# Side-chain chemistry of a nanobody interface with a bacterial methyltransferase

A shallow helical face of alanine, valine and threonine offers few polar anchors and little depth in which to bury a side chain. This site on a bacterial methyltransferase posed that problem: a nanobody had to fit such a face while accommodating the prolines and charged residues around it.

Target sequence: MGSDSLYQAIWAVVATVPPGWVTTYGEVARRLERCGSRQVGYALSALEAGSDIPWHRVVNRLGEISPRSQGDDHHQRERLEEEGVLFDGRGRIDLERYRWELGWESGRGERR

Starting nanobody: EVQLVESGGGLVQAGGSLRLSCVASGITIGGKVIAWYRQPPGNERDWVATIYREYTYYADSVKGRFTVSRDNAKNTLYLQMNSLEPEDTATYYCWDEANSIWGQGTLVTVSS

The two are predicted to dock like this:
Amino acid sequence: MGSDSLYQAIWAVVATVPPGWVTTYGEVARRLERCGSRQVGYALSALEAGSDIPWHRVVNRLGEISPRSQGDDHHQRERLEEEGVLFDGRGRIDLERYRWELGWESGRGERR
Amino acid sequence: EVQLVESGGGLVQAGGSLRLSCVASGITIGGKVIAWYRQPPGNERDWVATIYREYTYYADSVKGRFTVSRDNAKNTLYLQMNSLEPEDTATYYCWDEANSIWGQGTLVTVSS
């Protein structure tokens, strides 16, 4: 509880994803080693409107935007496209091209 | 209007230190997702460090040498760079996630 809540930890990891890159729910969960992909999804859904946490950069393992967006897939897609992320004809992002992996080797954020 | 202004860059010998500043106006940076990026000559921008509330994250290449911090009273983000290496030569930018705004950058040159 307190300042180290799981949601706050998830948000902080997501905050590191640069514009023009994406990550997956599973990758965020793996970085924390204390939650699953579903919990990452819950944490992102709990963000207040206008949050500056870049939740739009989190997609599923197929490179698809989350179906949990309340019709917000246009906003999520638009924000990613403004950052230079391309979608194919099936609405998928090429994770081999856009997946953010470098820089997260820090593990615990504040050090490594 | 939101504006970020970096300063503190310059020429320094390998092993030296510099402290960069990013002064914000038109936005209060406390509690926000703010980051440092750098662009080496002839290369793309690379993520360096991110601060969100009390959480900090660093790229592996700078861990243990760079420290990000902010002074909310001065509305200023800092990057303390120690043990500088020639590979740290770049233009350093601060980034405000909420408004998608870059500063103009400050050049750091590390000579061997």

Residues were numbered sequentially along each chain, without antibody-specific numbering. All structures were models, and all binding effects were predicted from them rather than measured. Each candidate carried mutations in the nanobody and was compared with the working design, the best obtained up to that point.

## The helical face and its neighboring loop

V33I/Y57V/Y58G/A98K outperformed the starting nanobody in silico and became the working design. In CDR1, Ile33 kept its packing against target Ala15 and Asp52 and reached Ile53, but lost a backbone hydrogen bond to Asp52. In CDR2, Val57 still covered target Ala12 and Thr16 but released Val13, while Gly58 replaced a tyrosine that had only grazed the target. In CDR3, Lys98 added a salt bridge to target Asp52, and Glu97 lost its packing on target Pro54 and its proximity to the like-charged Glu83. No single mutation could be credited.

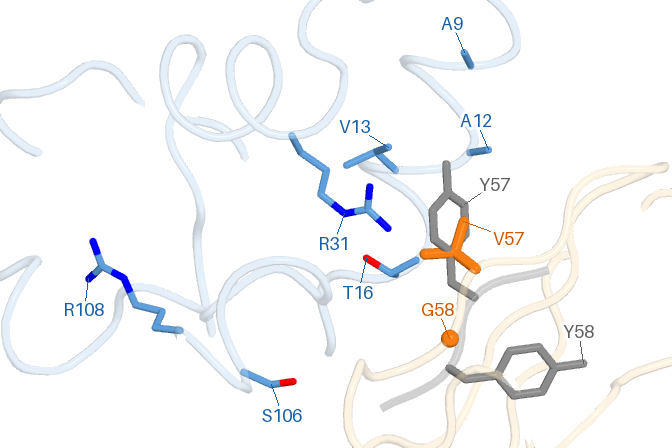
Y57V/Y58G near target Ala12, Val13 and Thr16, with old side chains gray, new ones orange and target residues blue. Dashes in these pictures mark polar contacts in a single prediction; the discussion ignores those that don't recur across predictions.

T50Y, in CDR2, was predicted to impair binding severely. Thr50 had rested on target Thr16, and the tyrosine variant could not be placed reliably, suggesting too little room for a ring.

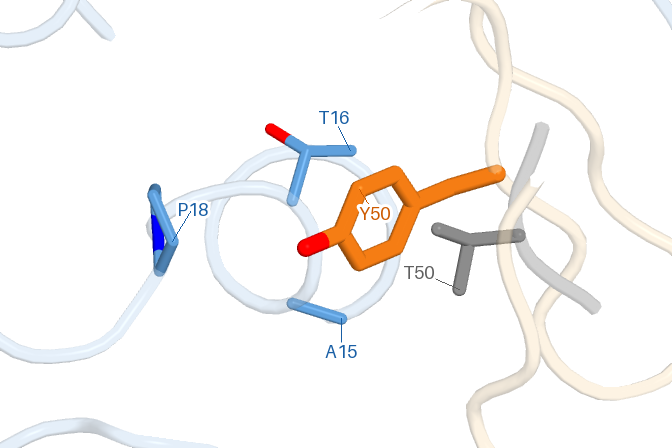
T50Y beside target Ala15, Thr16 and Pro18.

K32L, in CDR1, scored below the working design. Both side chains only brushed target Asp52, so the contacts did not explain the decline, although losing a positive charge near that carboxylate may have contributed.

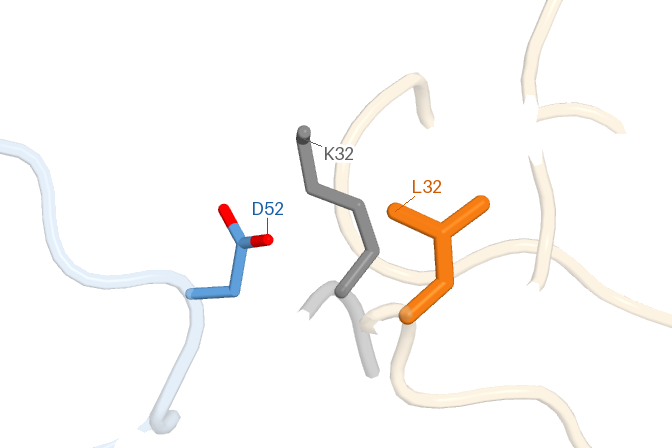
K32L beside target Asp52.

For K32H/R53W/V57Y/K98H, the predicted effect was negative. Tyr57 extended to target Val13, Trp104 and Glu105, but Trp53 in CDR2 lost the arginine's hydrogen bond to target Gln8, and His32 made no stable contact. The mostly neutral His98 replaced the salt bridge to target Asp52 with a hydrogen bond. Broader packing apparently did not offset the polar losses.

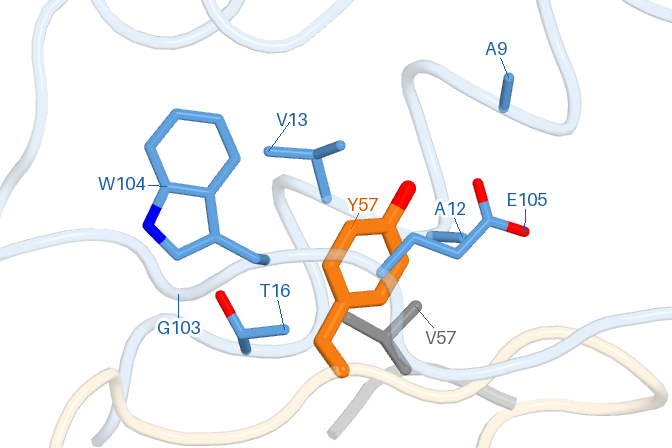
V57Y near target Ala12, Val13, Thr16, Trp104 and Glu105.

Y52Q/R53E/E97W/K98I was predicted to bind far more weakly. In CDR2, Gln52 kept target Ile53 but traded Ala12 for Ala15, and Glu53 lost the hydrogen bond to target Gln8. Trp97 lay against target Pro19, Pro54 and Arg57, and Ile98 against Asp52, but neither could preserve its predecessor's salt bridge, to Arg57 and Asp52 respectively.

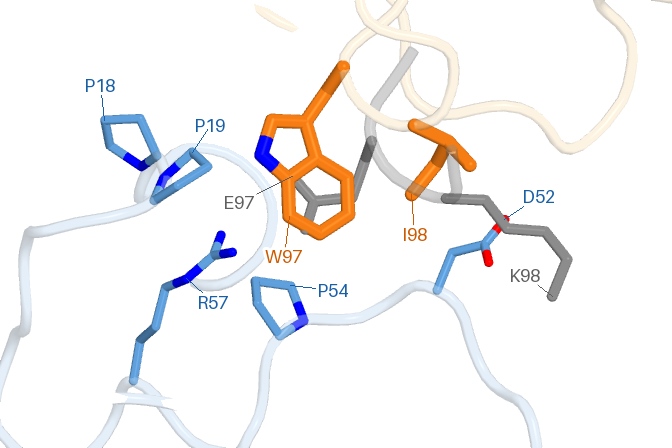
E97W/K98I near target Pro19, Asp52, Pro54 and Arg57.

Y52N alone scored far below the working design. Tyr52 had spanned target Ala12 and Ile53, and asparagine yielded no dependable binding mode. A short polar amide was probably a poor cover for these nonpolar side chains.

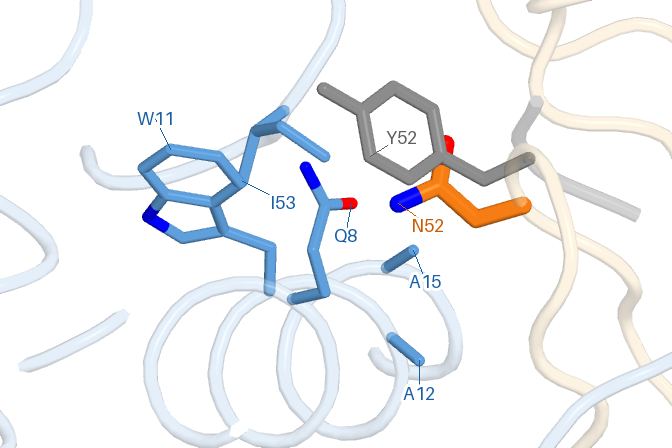
Y52N near target Trp11, Ala12, Ala15 and Ile53.

I33V/V57F/G58Y/K98A underperformed in silico. The nanobody shifted: Phe57 reached target Val13, but Tyr58 only skimmed Trp104 and Thr50 left Thr16. Val33 exchanged packing on target Ile53 for the backbone hydrogen bond to Asp52, Ala98 lacked the salt bridge, and Glu97 again approached target Glu83.

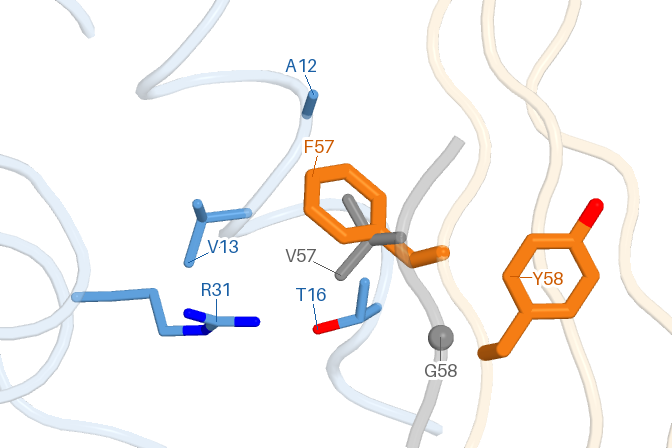
V57F/G58Y near target Ala12, Val13, Thr16 and Arg31.

T50N/Y52G/R53W/E97D had a strongly negative predicted effect. No reliable complex emerged after the mutations altered three CDR2 contacts with the helix and shortened the acid paired with target Arg57. Loss of the Tyr52 ring was one plausible cause.

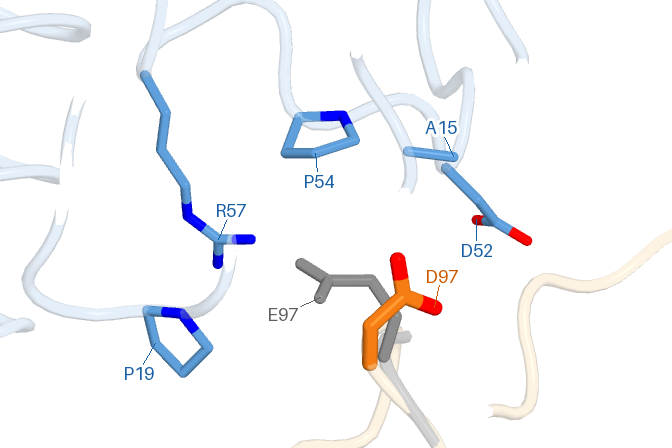
E97D near target Pro54 and Arg57, with the variant overlaid on the earlier pose.

T28D/I33V/V57F/K98A scored about level with the working design. Position 28 in CDR1 stayed clear of the target, and Phe57 covered target Ala12 and Thr16 as valine had. Packing of Ile33 on target Ile53 and the Lys98 salt bridge were lost, while Val33 regained its backbone hydrogen bond and Tyr52 gained a hydrogen bond to target Gln8. This candidate differed from I33V/V57F/G58Y/K98A only in having Asp28 and Gly58, hinting that glycine suited position 58.

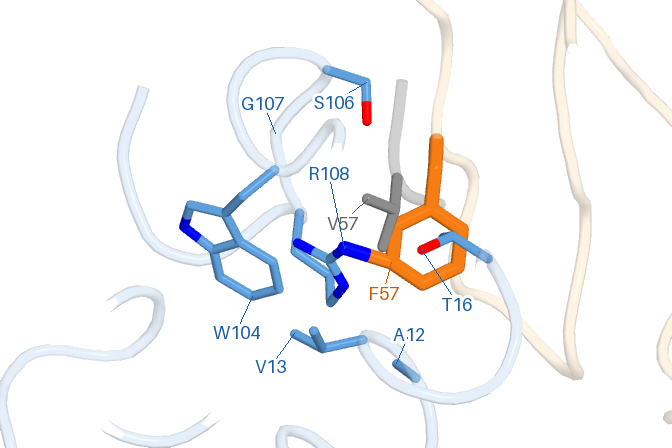
V57F near target Ala12, Val13, Thr16 and Trp104.

T50S was predicted to bind more weakly. Without threonine's methyl group, Ser50 scarcely reached target Thr16. Together with T50Y, this suggested a small space that threonine filled well.

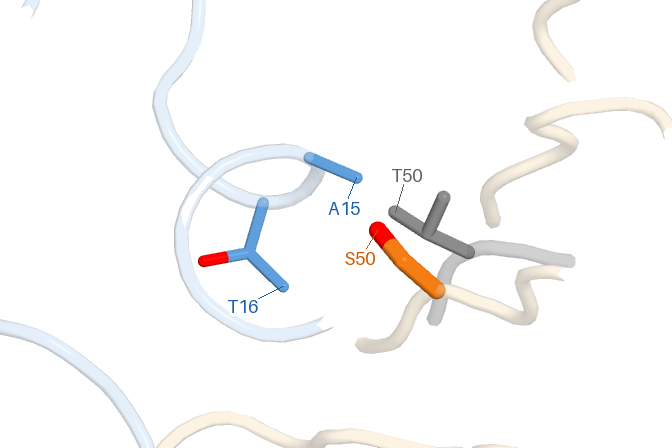
T50S beside target Ala15 and Thr16.

Y52T underperformed by a wide margin in silico, and its position on the target was uncertain. Like asparagine, threonine was presumably too short to span target Ala12 and Ile53, and offering a hydroxyl did not compensate.

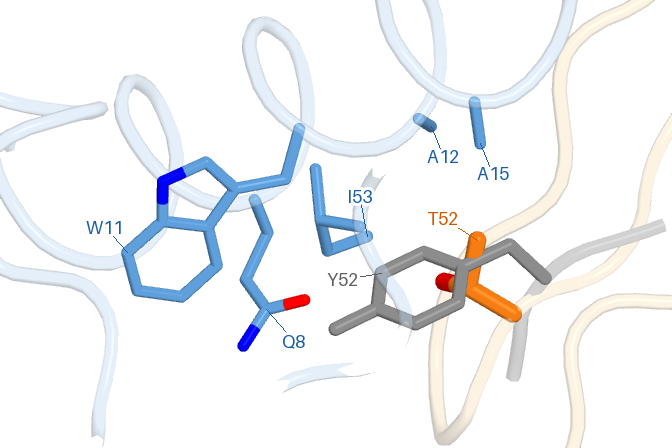
Y52T near target Trp11, Ala12, Ala15 and Ile53.

## CDR3 and the adjacent target loops

W95F, in CDR3, left predicted binding essentially unchanged. The smaller ring no longer held contact with target Pro19, implying that this packing contributed little in that design.

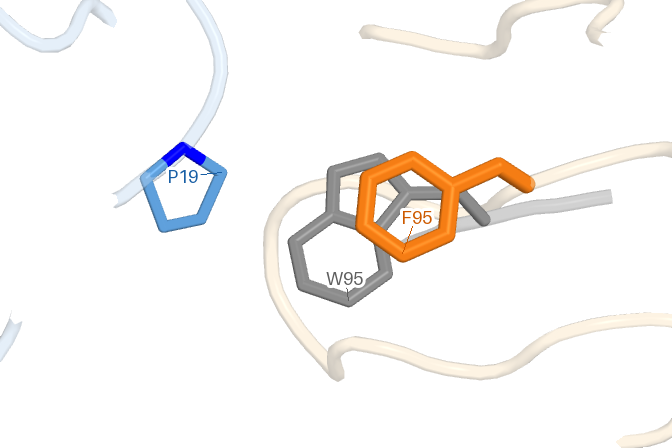
W95F beside target Pro19.

E97P was predicted to improve binding greatly and was carried forward. Pro97 gave up the salt bridge to target Arg57 and made no lasting contact itself. The gains appeared in the framework, where Asp60 hydrogen-bonded to target Trp104, Ser69 met Gly109 and Asn72 hydrogen-bonded to Glu110. Proline restricts backbone motion and may have favored a CDR3 shape compatible with these contacts, but the local changes did not explain the improvement.

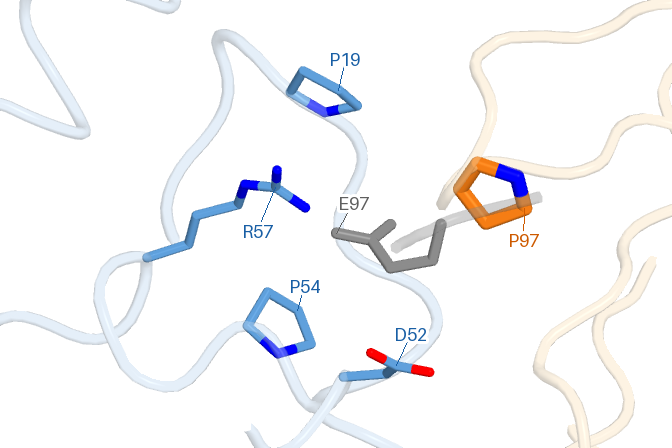
E97P near target Pro19, Asp52, Pro54 and Arg57.

## CDR2, the helix and the edges of the site

T50G/Y52G/R53K/A59L scored far below the new working design and gave no credible pose. The glycines removed the side chains covering target Thr16, Trp11, Ala12 and Ile53, which probably mattered more than altering Arg53 on target Gln8 or Ala59 at the margin of Gly103.

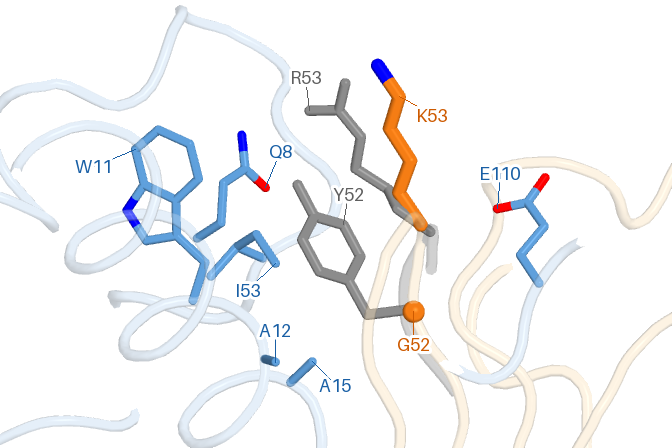
Y52G/R53K near target Gln8, Trp11, Ala12 and Ile53, with the variant overlaid on the earlier pose.

I33Y/R53W/E54R/V57H was predicted to impair binding heavily, and the complex could not be modelled with confidence. Glu54 in CDR2 had formed a salt bridge with target Arg108, although it also lay near Glu110. Reversing that charge may have caused repulsion from Arg108, while rings at nanobody positions 33, 53 and 57 may have crowded the helix.

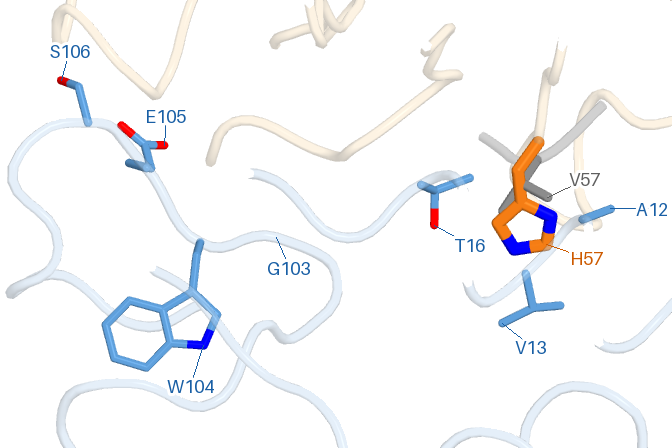
V57H near target Ala12, Val13, Thr16, Gly103 and Trp104.

Y52I/Y55V/V57L/W95Y also underperformed markedly in silico, with no well-defined pose. It removed the CDR2 rings covering target Gln8, Trp11, Ala12 and Ile53, enlarged Val57 and shrank the ring on target Pro18 and Pro19. Hydrophobic character alone appeared insufficient without a matching shape.

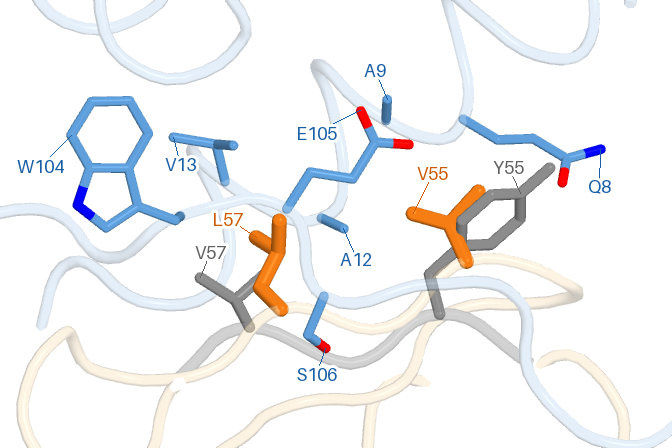
V57L/Y55V near target Gln8, Ala12, Val13 and Trp104.

V57F alone had a negative predicted effect. Val57 now sat between target Ala12, Val13 and Thr16 on the helix and Gly103 and Trp104 in the C-terminal segment. Phenylalanine traded Gly103 for Glu105, and nanobody Asp60 lost a salt bridge to target Arg31. The ring, tolerated in one earlier combination, seemed to disturb this more enclosed arrangement.

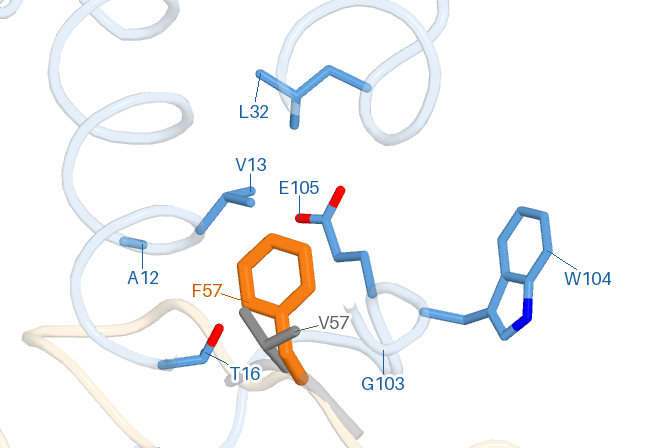
V57F near target Val13, Thr16, Gly103, Trp104 and Glu105.

K98A was predicted to bind much more weakly. The salt bridge to target Asp52 disappeared, and the nanobody adopted a different pose in which Ala98 only grazed target Pro19. Lysine thus appeared to anchor the Pro97 design, although its loss had been absorbed in T28D/I33V/V57F/K98A.

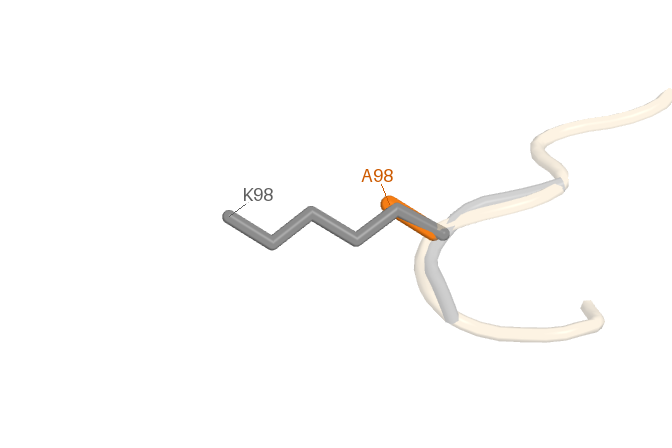
K98A, with the previous nanobody overlaid on the new pose and no target residue near enough to draw.

Y52F/R53H/E54Y/V57T scored far below the working design and could not be positioned reliably. It kept a ring at nanobody position 52 but removed its hydroxyl, altered the contact with target Gln8, eliminated the acid paired with target Arg108 and put a hydroxyl in Val57's largely nonpolar niche. These effects could not be separated.

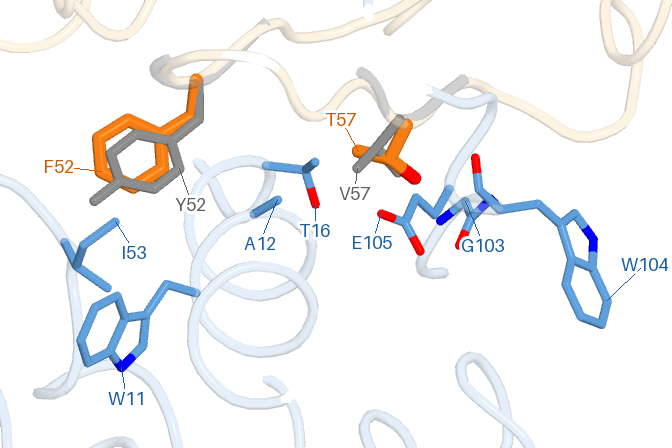
V57T/Y52F near target Trp11, Ala12, Thr16 and Ile53, with the variant overlaid on the earlier pose.

## The complete interface

The best design, V33I/Y57V/Y58G/E97P/A98K, had a confidently modelled interface and far outperformed the starting nanobody in silico.

Final nanobody: EVQLVESGGGLVQAGGSLRLSCVASGITIGGKIIAWYRQPPGNERDWVATIYREYTVGADSVKGRFTVSRDNAKNTLYLQMNSLEPEDTATYYCWDPKNSIWGQGTLVTVSS

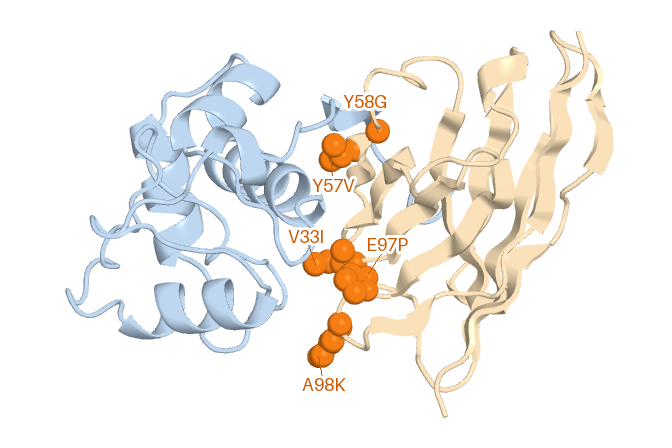
The final complex, with the target pale blue, the nanobody pale orange and side chains differing from the start as orange spheres.

The predictions favored a close fit to the helix: a large ring at nanobody position 52 over target Trp11, Ala12 and Ile53, and compact, branched Thr50 and Val57 against target Thr16. Nanobody Ile33, Trp47 and Tyr55 extended this packing, although none was tested alone. In CDR3, they favored Pro97 over glutamate, alongside a positive Lys98 paired with target Asp52.

In the final model, CDR2 also joined the target's C-terminal segment through backbone hydrogen bonds from Glu54, Thr56 and Gly58. Nanobody Glu54, Asp60 and Arg70 paired with target Arg108, Arg31 and Glu110, respectively, making these charges reasonable to preserve. The predictions argued against short side chains at nanobody position 52, tyrosine or serine at 50, a ring at 57 and, with Pro97 present, removal of the lysine at 98.